The starting design was a 120-residue nanobody, modelled with all three CDR loops against a holo-[acyl-carrier-protein] synthase from an unclassified Candidatus Omnitrophota.

Target sequence: MKILQGIDLVKISRMEAAIKRGGKRFLERVFSKAERKYCSGKRMMFEHYAARFAAKEALIKATGIRLKKGQRLAEIEVRHEKTGKPFLSLTTAMRRAARLDARDRVELSIAHEREYAIANVVIVKPR

Starting nanobody: QVQLQESGGGLVQAGGSLRLSCAASGSDFEPYRWDWDRQAPGKQRELVATIRILSSPEYADSVKGRFTISRDNAKNTVYLQMNSLKPEDTAVYYCNALDIFPSDDPYEYWGQGTQVTVSS

Here is the predicted structure of the unmutated complex.
Amino acid sequence: MKILQGIDLVKISRMEAAIKRGGKRFLERVFSKAERKYCSGKRMMFEHYAARFAAKEALIKATGIRLKKGQRLAEIEVRHEKTGKPFLSLTTAMRRAARLDARDRVELSIAHEREYAIANVVIVKPR
Amino acid sequence: QVQLQESGGGLVQAGGSLRLSCAASGSDFEPYRWDWDRQAPGKQRELVATIRILSSPEYADSVKGRFTISRDNAKNTVYLQMNSLKPEDTAVYYCNALDIFPSDDPYEYWGQGTQVTVSS
């Protein structure tokens, strides 16, 4: 059994600035259509965007993946269960690039506060 | 097309410092990630430092505490401050950038490298 971990902290004001500078091109590269619909419907949308970004970065840190041309952060998607619990959904290509197979468990926890969003990713790889 | 140009390499005594720069030409370049890699003669290229948009920098264990990566987004430039240099740091240093915008152009860009030589 092998355990991988990643954590990322995102200052919400920096996320706001990045979205304002990069506009639609930035949003489409970083966030899936579903993530953009979810976050843009929130009163505190930049907190929610920052949290999703932190989750993607936490996965990258946990897996050690070095993204290559043609790969997009939107392929690492934050979704919610019916209970409201967030989880990560990756495209088949991104799972392969991250060396994650069907036996691997990927766990996500998100928190955000006025200034910061934080995400933690724990990966349990059975042998 | 985006081109990366490294500078700041040279010869320095052990214990000394150098600051490398890597500037991107091209007006619409906004990288998700800047990396510094190095390759010593006869060795494999290794990742030295990485800085991703909105994230804290990360470093190879061999340079932690001695090297600092930073960026100036207004100038499309990334820096590598190298302190307490050792002969083992002798290598050609390359910058690399990954663009997050879709285009017909290549996503990933590399510089031609700058030589760093640390004498004992």
């Amino acid at each position: 059994m092998k355990i991988l971990q990643g954590i990322d902290l995102v200052k919400i004001s920096r996320m706001e600035a990045a979205i304002k500078r990069g506009g639609k091109r930035f949003l489409e590269r970083v966030f899936s259509k579903a993530e953009r619909k979810y976050c843009s419907g929130k009163r505190m949308m930049f907190e929610h965007y920052a949290a999703r970004f932190a989750a993607k970065e936490a996965l990258i840190k946990a897996t050690g993946i070095r993204l290559k041309k043609g790969q997009r952060l939107a392929e690492i998607e934050v979704r919610h269960e019916k209970t409201g619990k967030p989880f990560l959904s990756l495209t088949t290509a991104m799972r392969r690039a991250a060396r994650l197979d069907a036996r691997d468990r990927v766990e996500l926890s998100i928190a955000h506060e006025r200034e910061y969003a934080i995400a933690n990713v724990v990966i349990v790889k059975p042998r | 097309q985006v081109q990366l140009q490294e500078s700041g390499g040279g010869l320095v005594q052990a214990g000394g410092s150098l600051r490398l720069s890597c500037a991107a030409s091209g007006s619409d370049f906004e990288p998700y990630r800047w990396d510094w890699d190095r390759q010593a003669p006869g060795k494999q290229r290794e990742l030295v430092a990485t800085i991703r948009i909105l994230s804290s920098p990360e470093y190879a264990d061999s340079v932690k505490g001695r090297f600092t990566i930073s960026r100036d987004n207004a100038k499309n430039t990334v820096y590598l401050q190298m302190n307490s240099l050792k002969p083992e740091d002798t290598a050609v240093y390359y910058c690399n950038a990954l663009d997050i915008f879709p285009s017909d152009d290549p996503y990933e860009y590399w510089g031609q490298g700058t030589q760093v030589t640390v004498s004992s």

Every structure and every effect on binding described here was computed, and none was measured. Residues are numbered sequentially along each chain, without an antibody scheme, and belong to the binder unless marked as the target's.

Y32 of CDR1 and R52 and S55 of CDR2 converged on target E57, while L54 lay against target R14, M15 and F53. D35 and framework D37 formed salt bridges with target R66. In CDR3, I100 and F101 rested on target F26 in a helix, and L98 and Y107 met a target loop at L67 and K69.

Step 1 combined F101N and D104G in CDR3, and the model said they weakened the interface. F101 had covered target R25 and F26, whereas D104 had no stable partner. The variant could not be placed reliably, so its contacts were unknown. The starting design remained the parent sequence, the best so far and the base for further mutations.

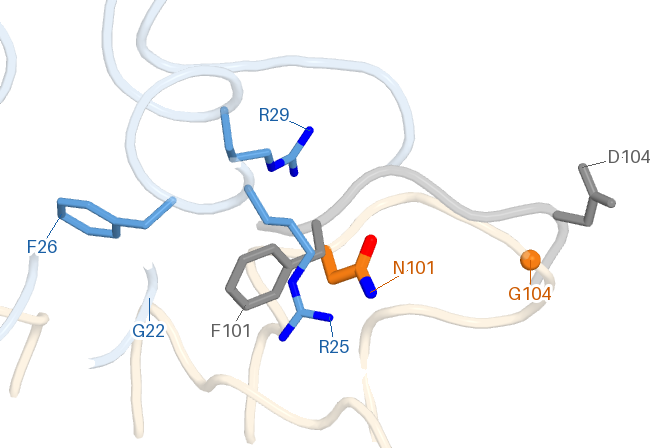
F101N and D104G near target G22, R25, F26 and R29, with old side chains gray, new ones orange and target residues blue. The close-ups each come from a single predicted structure, whose polar contacts are dashed; the text follows the consensus of the predictions, so the two can differ.

Step 2, I100Q, S103E and Y107E in CDR3, was a large predicted improvement. Where I100 had leaned on target F26, Q100 hydrogen-bonded to the backbone of target Q71 and L73, which a hydrocarbon side chain cannot do. E103 gained a backbone hydrogen bond to target R29, and P106 one to target G70, although E107 only grazed target K69. Better anchoring to the target loop may explain the gain, and all three mutations were carried forward.

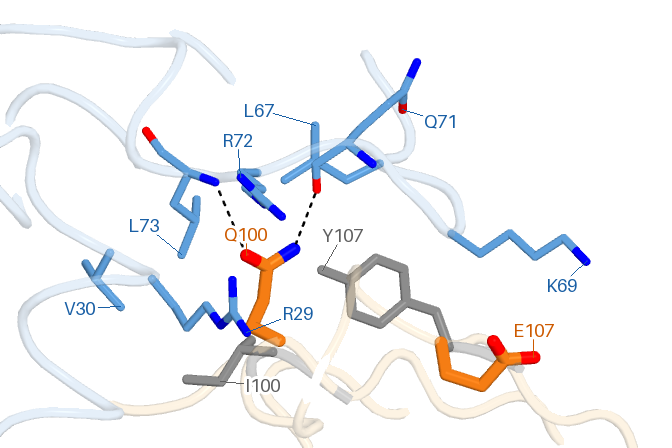
I100Q and Y107E with target R29, K69, Q71 and L73.

Step 3 introduced R52N, L98Q and P102W, which seemed to hurt predicted binding badly. N52 reduced a salt bridge with target E57 to a hydrogen bond. Q98 traded packing against target L67 and K68 for contact with target R66 and a bond to the target L67 backbone. W102 lost the backbone bond to target R29. The pose also shifted, blurring individual effects, and the variant was dropped.

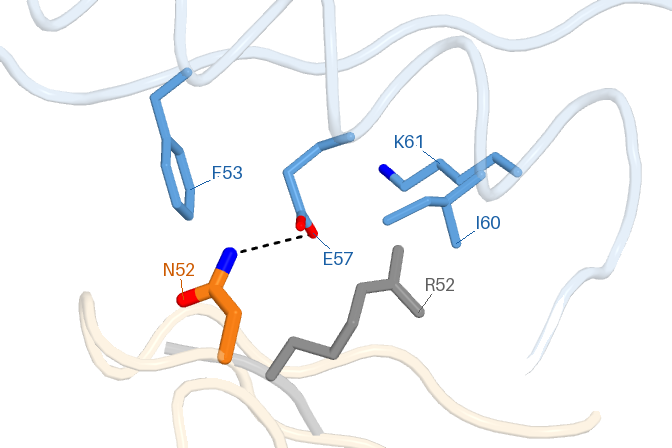
R52N with target F53, E57, I60 and K61.

For step 4, L98A and P106G, the prediction was much weaker binding. Alanine shortened the side chain that had met target L67 and K68, and glycine replaced a rigid proline seated against target G70 and R72. A looser CDR3 was a plausible cause, but no dependable pose emerged to support it. The parent sequence stayed.

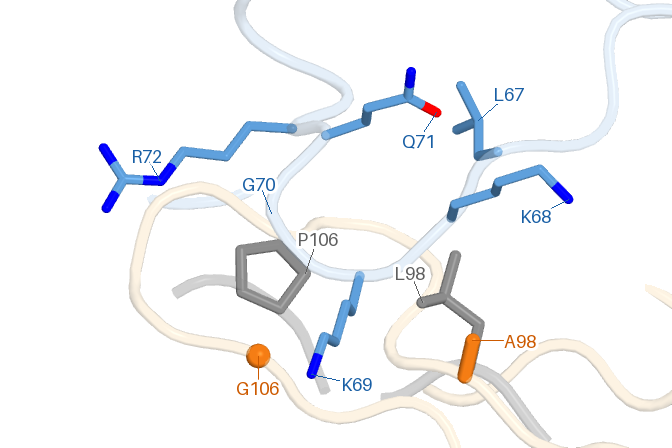
P106G and L98A laid onto the earlier design's pose, beside target L67 through R72.

In step 5, the S55V and P102T variant was judged about equivalent to the parent sequence in computed binding. Valine gave up serine's hydrogen bonds to target D8 and E57 but rested against the latter. T102 preserved the bond to target R29, which ran through the backbone. Neither mutation was kept at this step.

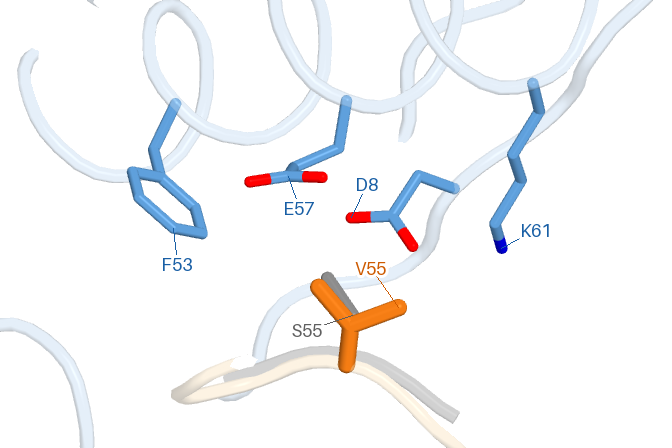
S55V with target D8, F53, E57 and K61.

Step 6 made D28T, P102T and D105E, and the model said they strengthened the interface. T28 in CDR1 made no lasting contact, T102 retained its bond to target R29, and E105 retained the salt bridge with target R72. Nearby, Q100 gained a backbone bond to target R29 but lost packing against target L73. These small changes did not clearly explain the gain. All three mutations entered the parent sequence.

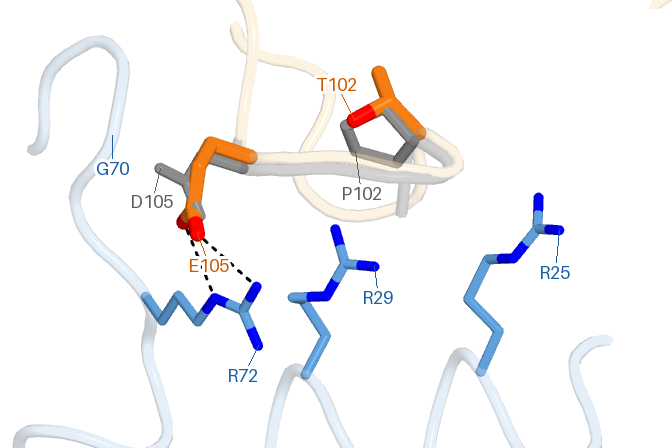
D105E and P102T with target R25, R29, G70 and R72.

Step 7, R33M, T102Q and E108Y, was a large predicted setback. R33 had bonded to the backbone of target L67, despite sitting near the like charge of target R66. T102 had bonded to target R29, and E108 had lain against target K69. With the variant's placement uncertain, the cause stayed unresolved, and it was discarded.

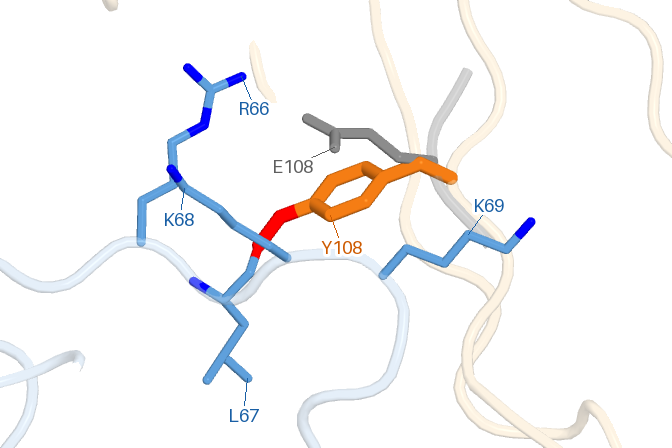
E108Y with target R66, L67, K68 and K69.

Step 8 paired P31I with S55V, which seemed to help predicted binding. Position 31 in CDR1 had no consistent contact before or after. V55 again exchanged its hydrogen bonds for packing against target E57, and D104 gained a backbone bond to target R72. Both mutations were kept, though S55V had also been part of a neutral pair, so the benefit could have come from P31I or the changed background.

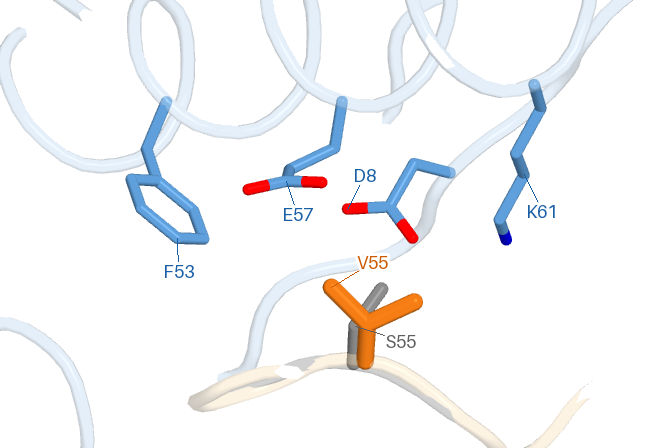
S55V beside target D8, F53, E57 and K61.

For step 9, T102F and E108D, the expectation from the model was much weaker binding. Both positions kept their contacts, with target R29 and K69 respectively. However, E105 lost its salt bridge with target R72, and Q100 and P106 stopped packing against target R29. Despite new contacts at E103 and E107, this suggested an indirect disturbance of CDR3, and the pair was dropped.

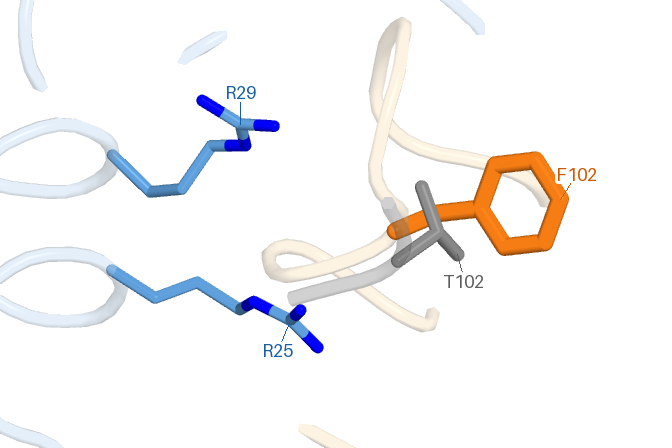
T102F with target R25 and R29.

In step 10, the I53L, F101N and D104G variant was judged far worse than the parent sequence in computed binding. The F101 ring had spanned target F26, R29 and V30. The smaller, polar N101 instead touched target R25 and bonded to the backbone of target F26. G104 lost the bond to target R72, and L53's new contact with target F26 apparently did not compensate. None was kept.

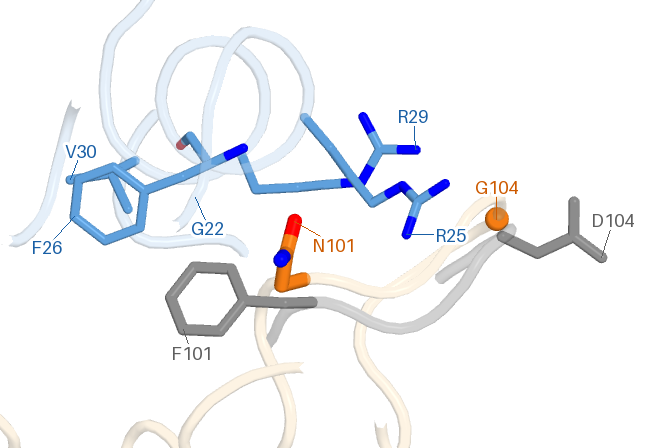
F101N and D104G with target R25, F26, R29 and V30.

Step 11 applied only F101N and D104G, and the model said they greatly weakened the interface. N101 touched only target R25, G104 again let go of target R72, and the salt bridges from E105 and E107 to target R72 and K69 disappeared. The damage therefore did not require I53L, and the parent sequence stood.

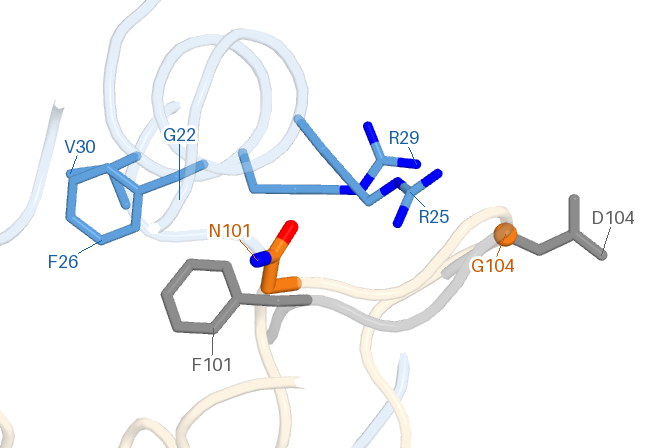
F101N and D104G beside target G22, R25, F26, R29 and V30.

Step 12, F29Y and R52N, was a predicted setback. F29 in CDR1 had nestled against target R21, G22 and F26, whereas tyrosine, with its added hydroxyl, hydrogen-bonded to target R25 instead. N52 met target F53 but lost the salt bridge with target E57, which V55 also left. Either mutation could have been responsible, and neither was retained.

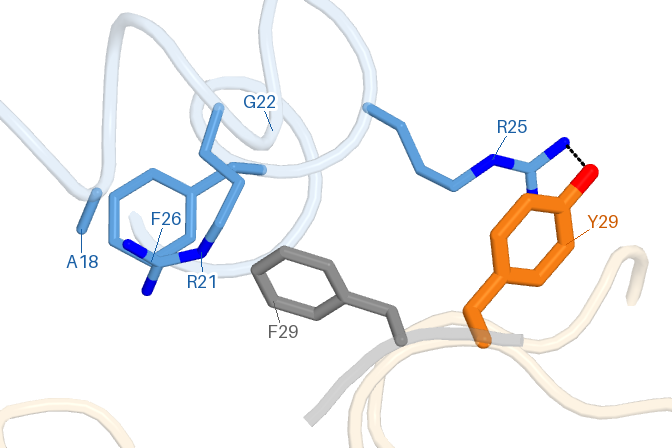
F29Y with target R21, G22, R25 and F26.

Step 13 brought F29D, Q100I and E103G, which seemed to hurt predicted binding. D29 merely brushed target R25, giving up the ring's packing. I100 lay against target L73 but lacked glutamine's bonds to that loop's backbone. G103 gained a backbone bond to target R29, while T102 and D104 lost theirs. The parent sequence was unchanged.

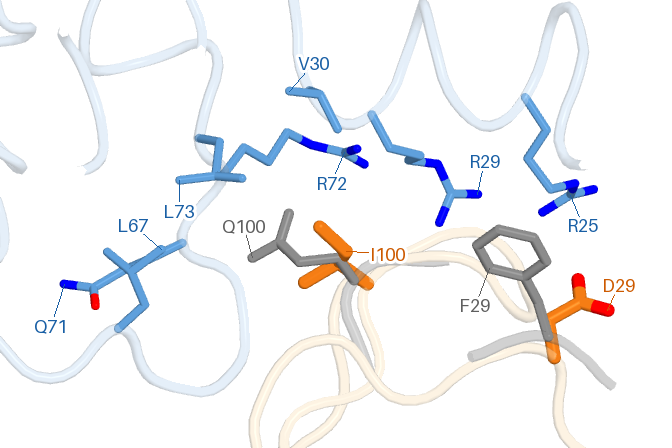
Q100I and F29D with target R25, R29, Q71 and L73.

For step 14, I53L and F101N, the prediction was much weaker binding. L53 only skimmed target F26 and F53, N101 again replaced the ring's broad packing with contact at target R25 and a bond to the target F26 backbone, and Q100 lost hold of target R29. The variant was dropped. Since D104 was untouched, suspicion fell on F101N, though it was never tested alone.

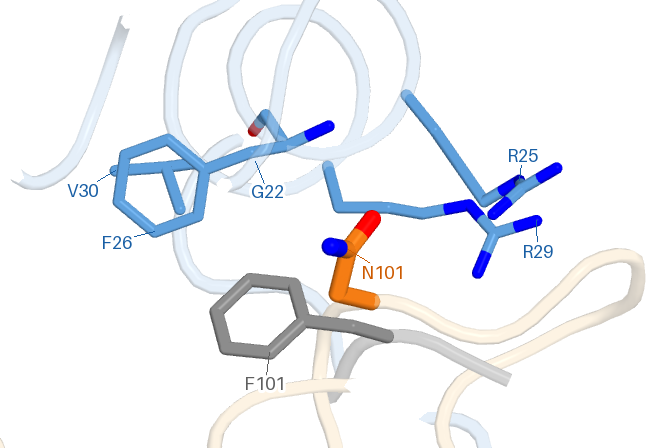
F101N with target R25, F26, R29 and V30.

In step 15, the F29N and F101N variant was judged about equivalent to the parent sequence in computed binding. N29 had no persistent contact, while N101 bonded to the backbone of target G22 and F26 and rested against target R25 and F26. Removing the F29 ring may have let asparagine reach target G22, which would explain why F101N was tolerated only here. The pair was not adopted.

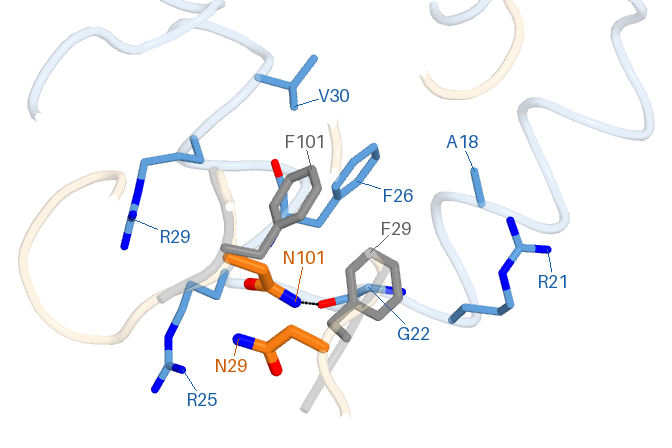
F101N and F29N with target R21, G22, R25 and F26.

Step 16, F101A and E103S, was a large predicted setback. A101 scarcely reached target R29, offering neither a ring for packing nor an amide for hydrogen bonds. S103 lost only marginal contacts, so position 101 was the likelier cause, although T102, L47 and E58 also lost contacts. Neither mutation was kept.

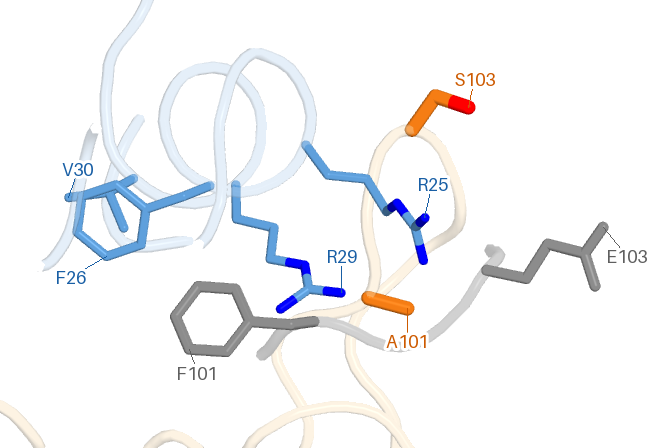
F101A and E103S with target R25, F26, R29 and V30.

The best design overall came from step 8 and carried D28T, P31I, S55V, I100Q, P102T, S103E, D105E and Y107E. Its interface was modelled with confidence, and its predicted binding was far better than the starting design's.

Final nanobody: QVQLQESGGGLVQAGGSLRLSCAASGSTFEIYRWDWDRQAPGKQRELVATIRILVSPEYADSVKGRFTISRDNAKNTVYLQMNSLKPEDTAVYYCNALDQFTEDEPEEYWGQGTQVTVSS

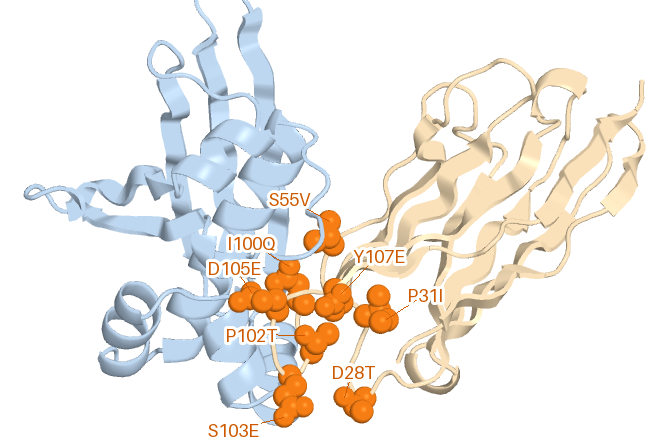
The final complex, with the target pale blue, the binder pale orange and side chains that differ from the start as orange spheres.

The predictions favored a CDR3 that bridged the target helix around F26 and R29 and the target loop from R66 to R72. That meant a hydrogen-bonding glutamine at 100, a hydrophobic leucine at 98, proline at 106 and a compact residue at 102, with phenylalanines at 29 and 101 against the helix. Acidic side chains suited this basic surface: E30 paired with target R21, D35 and D37 with target R66, E105 with target R72, and E107 with target K69. The acidic target E57 was met by Y32, positively charged R52 and a small residue at 55, with hydrophobic L54 alongside.

The predictions disfavored variants with bulky aromatics at 102, glycine at 104 or 106, or replacements of R33, R52 or L98. Losing the F101 ring was tolerated only with asparagine at both 29 and 101. Because every step changed several residues, these preferences were inferred from combinations rather than established position by position.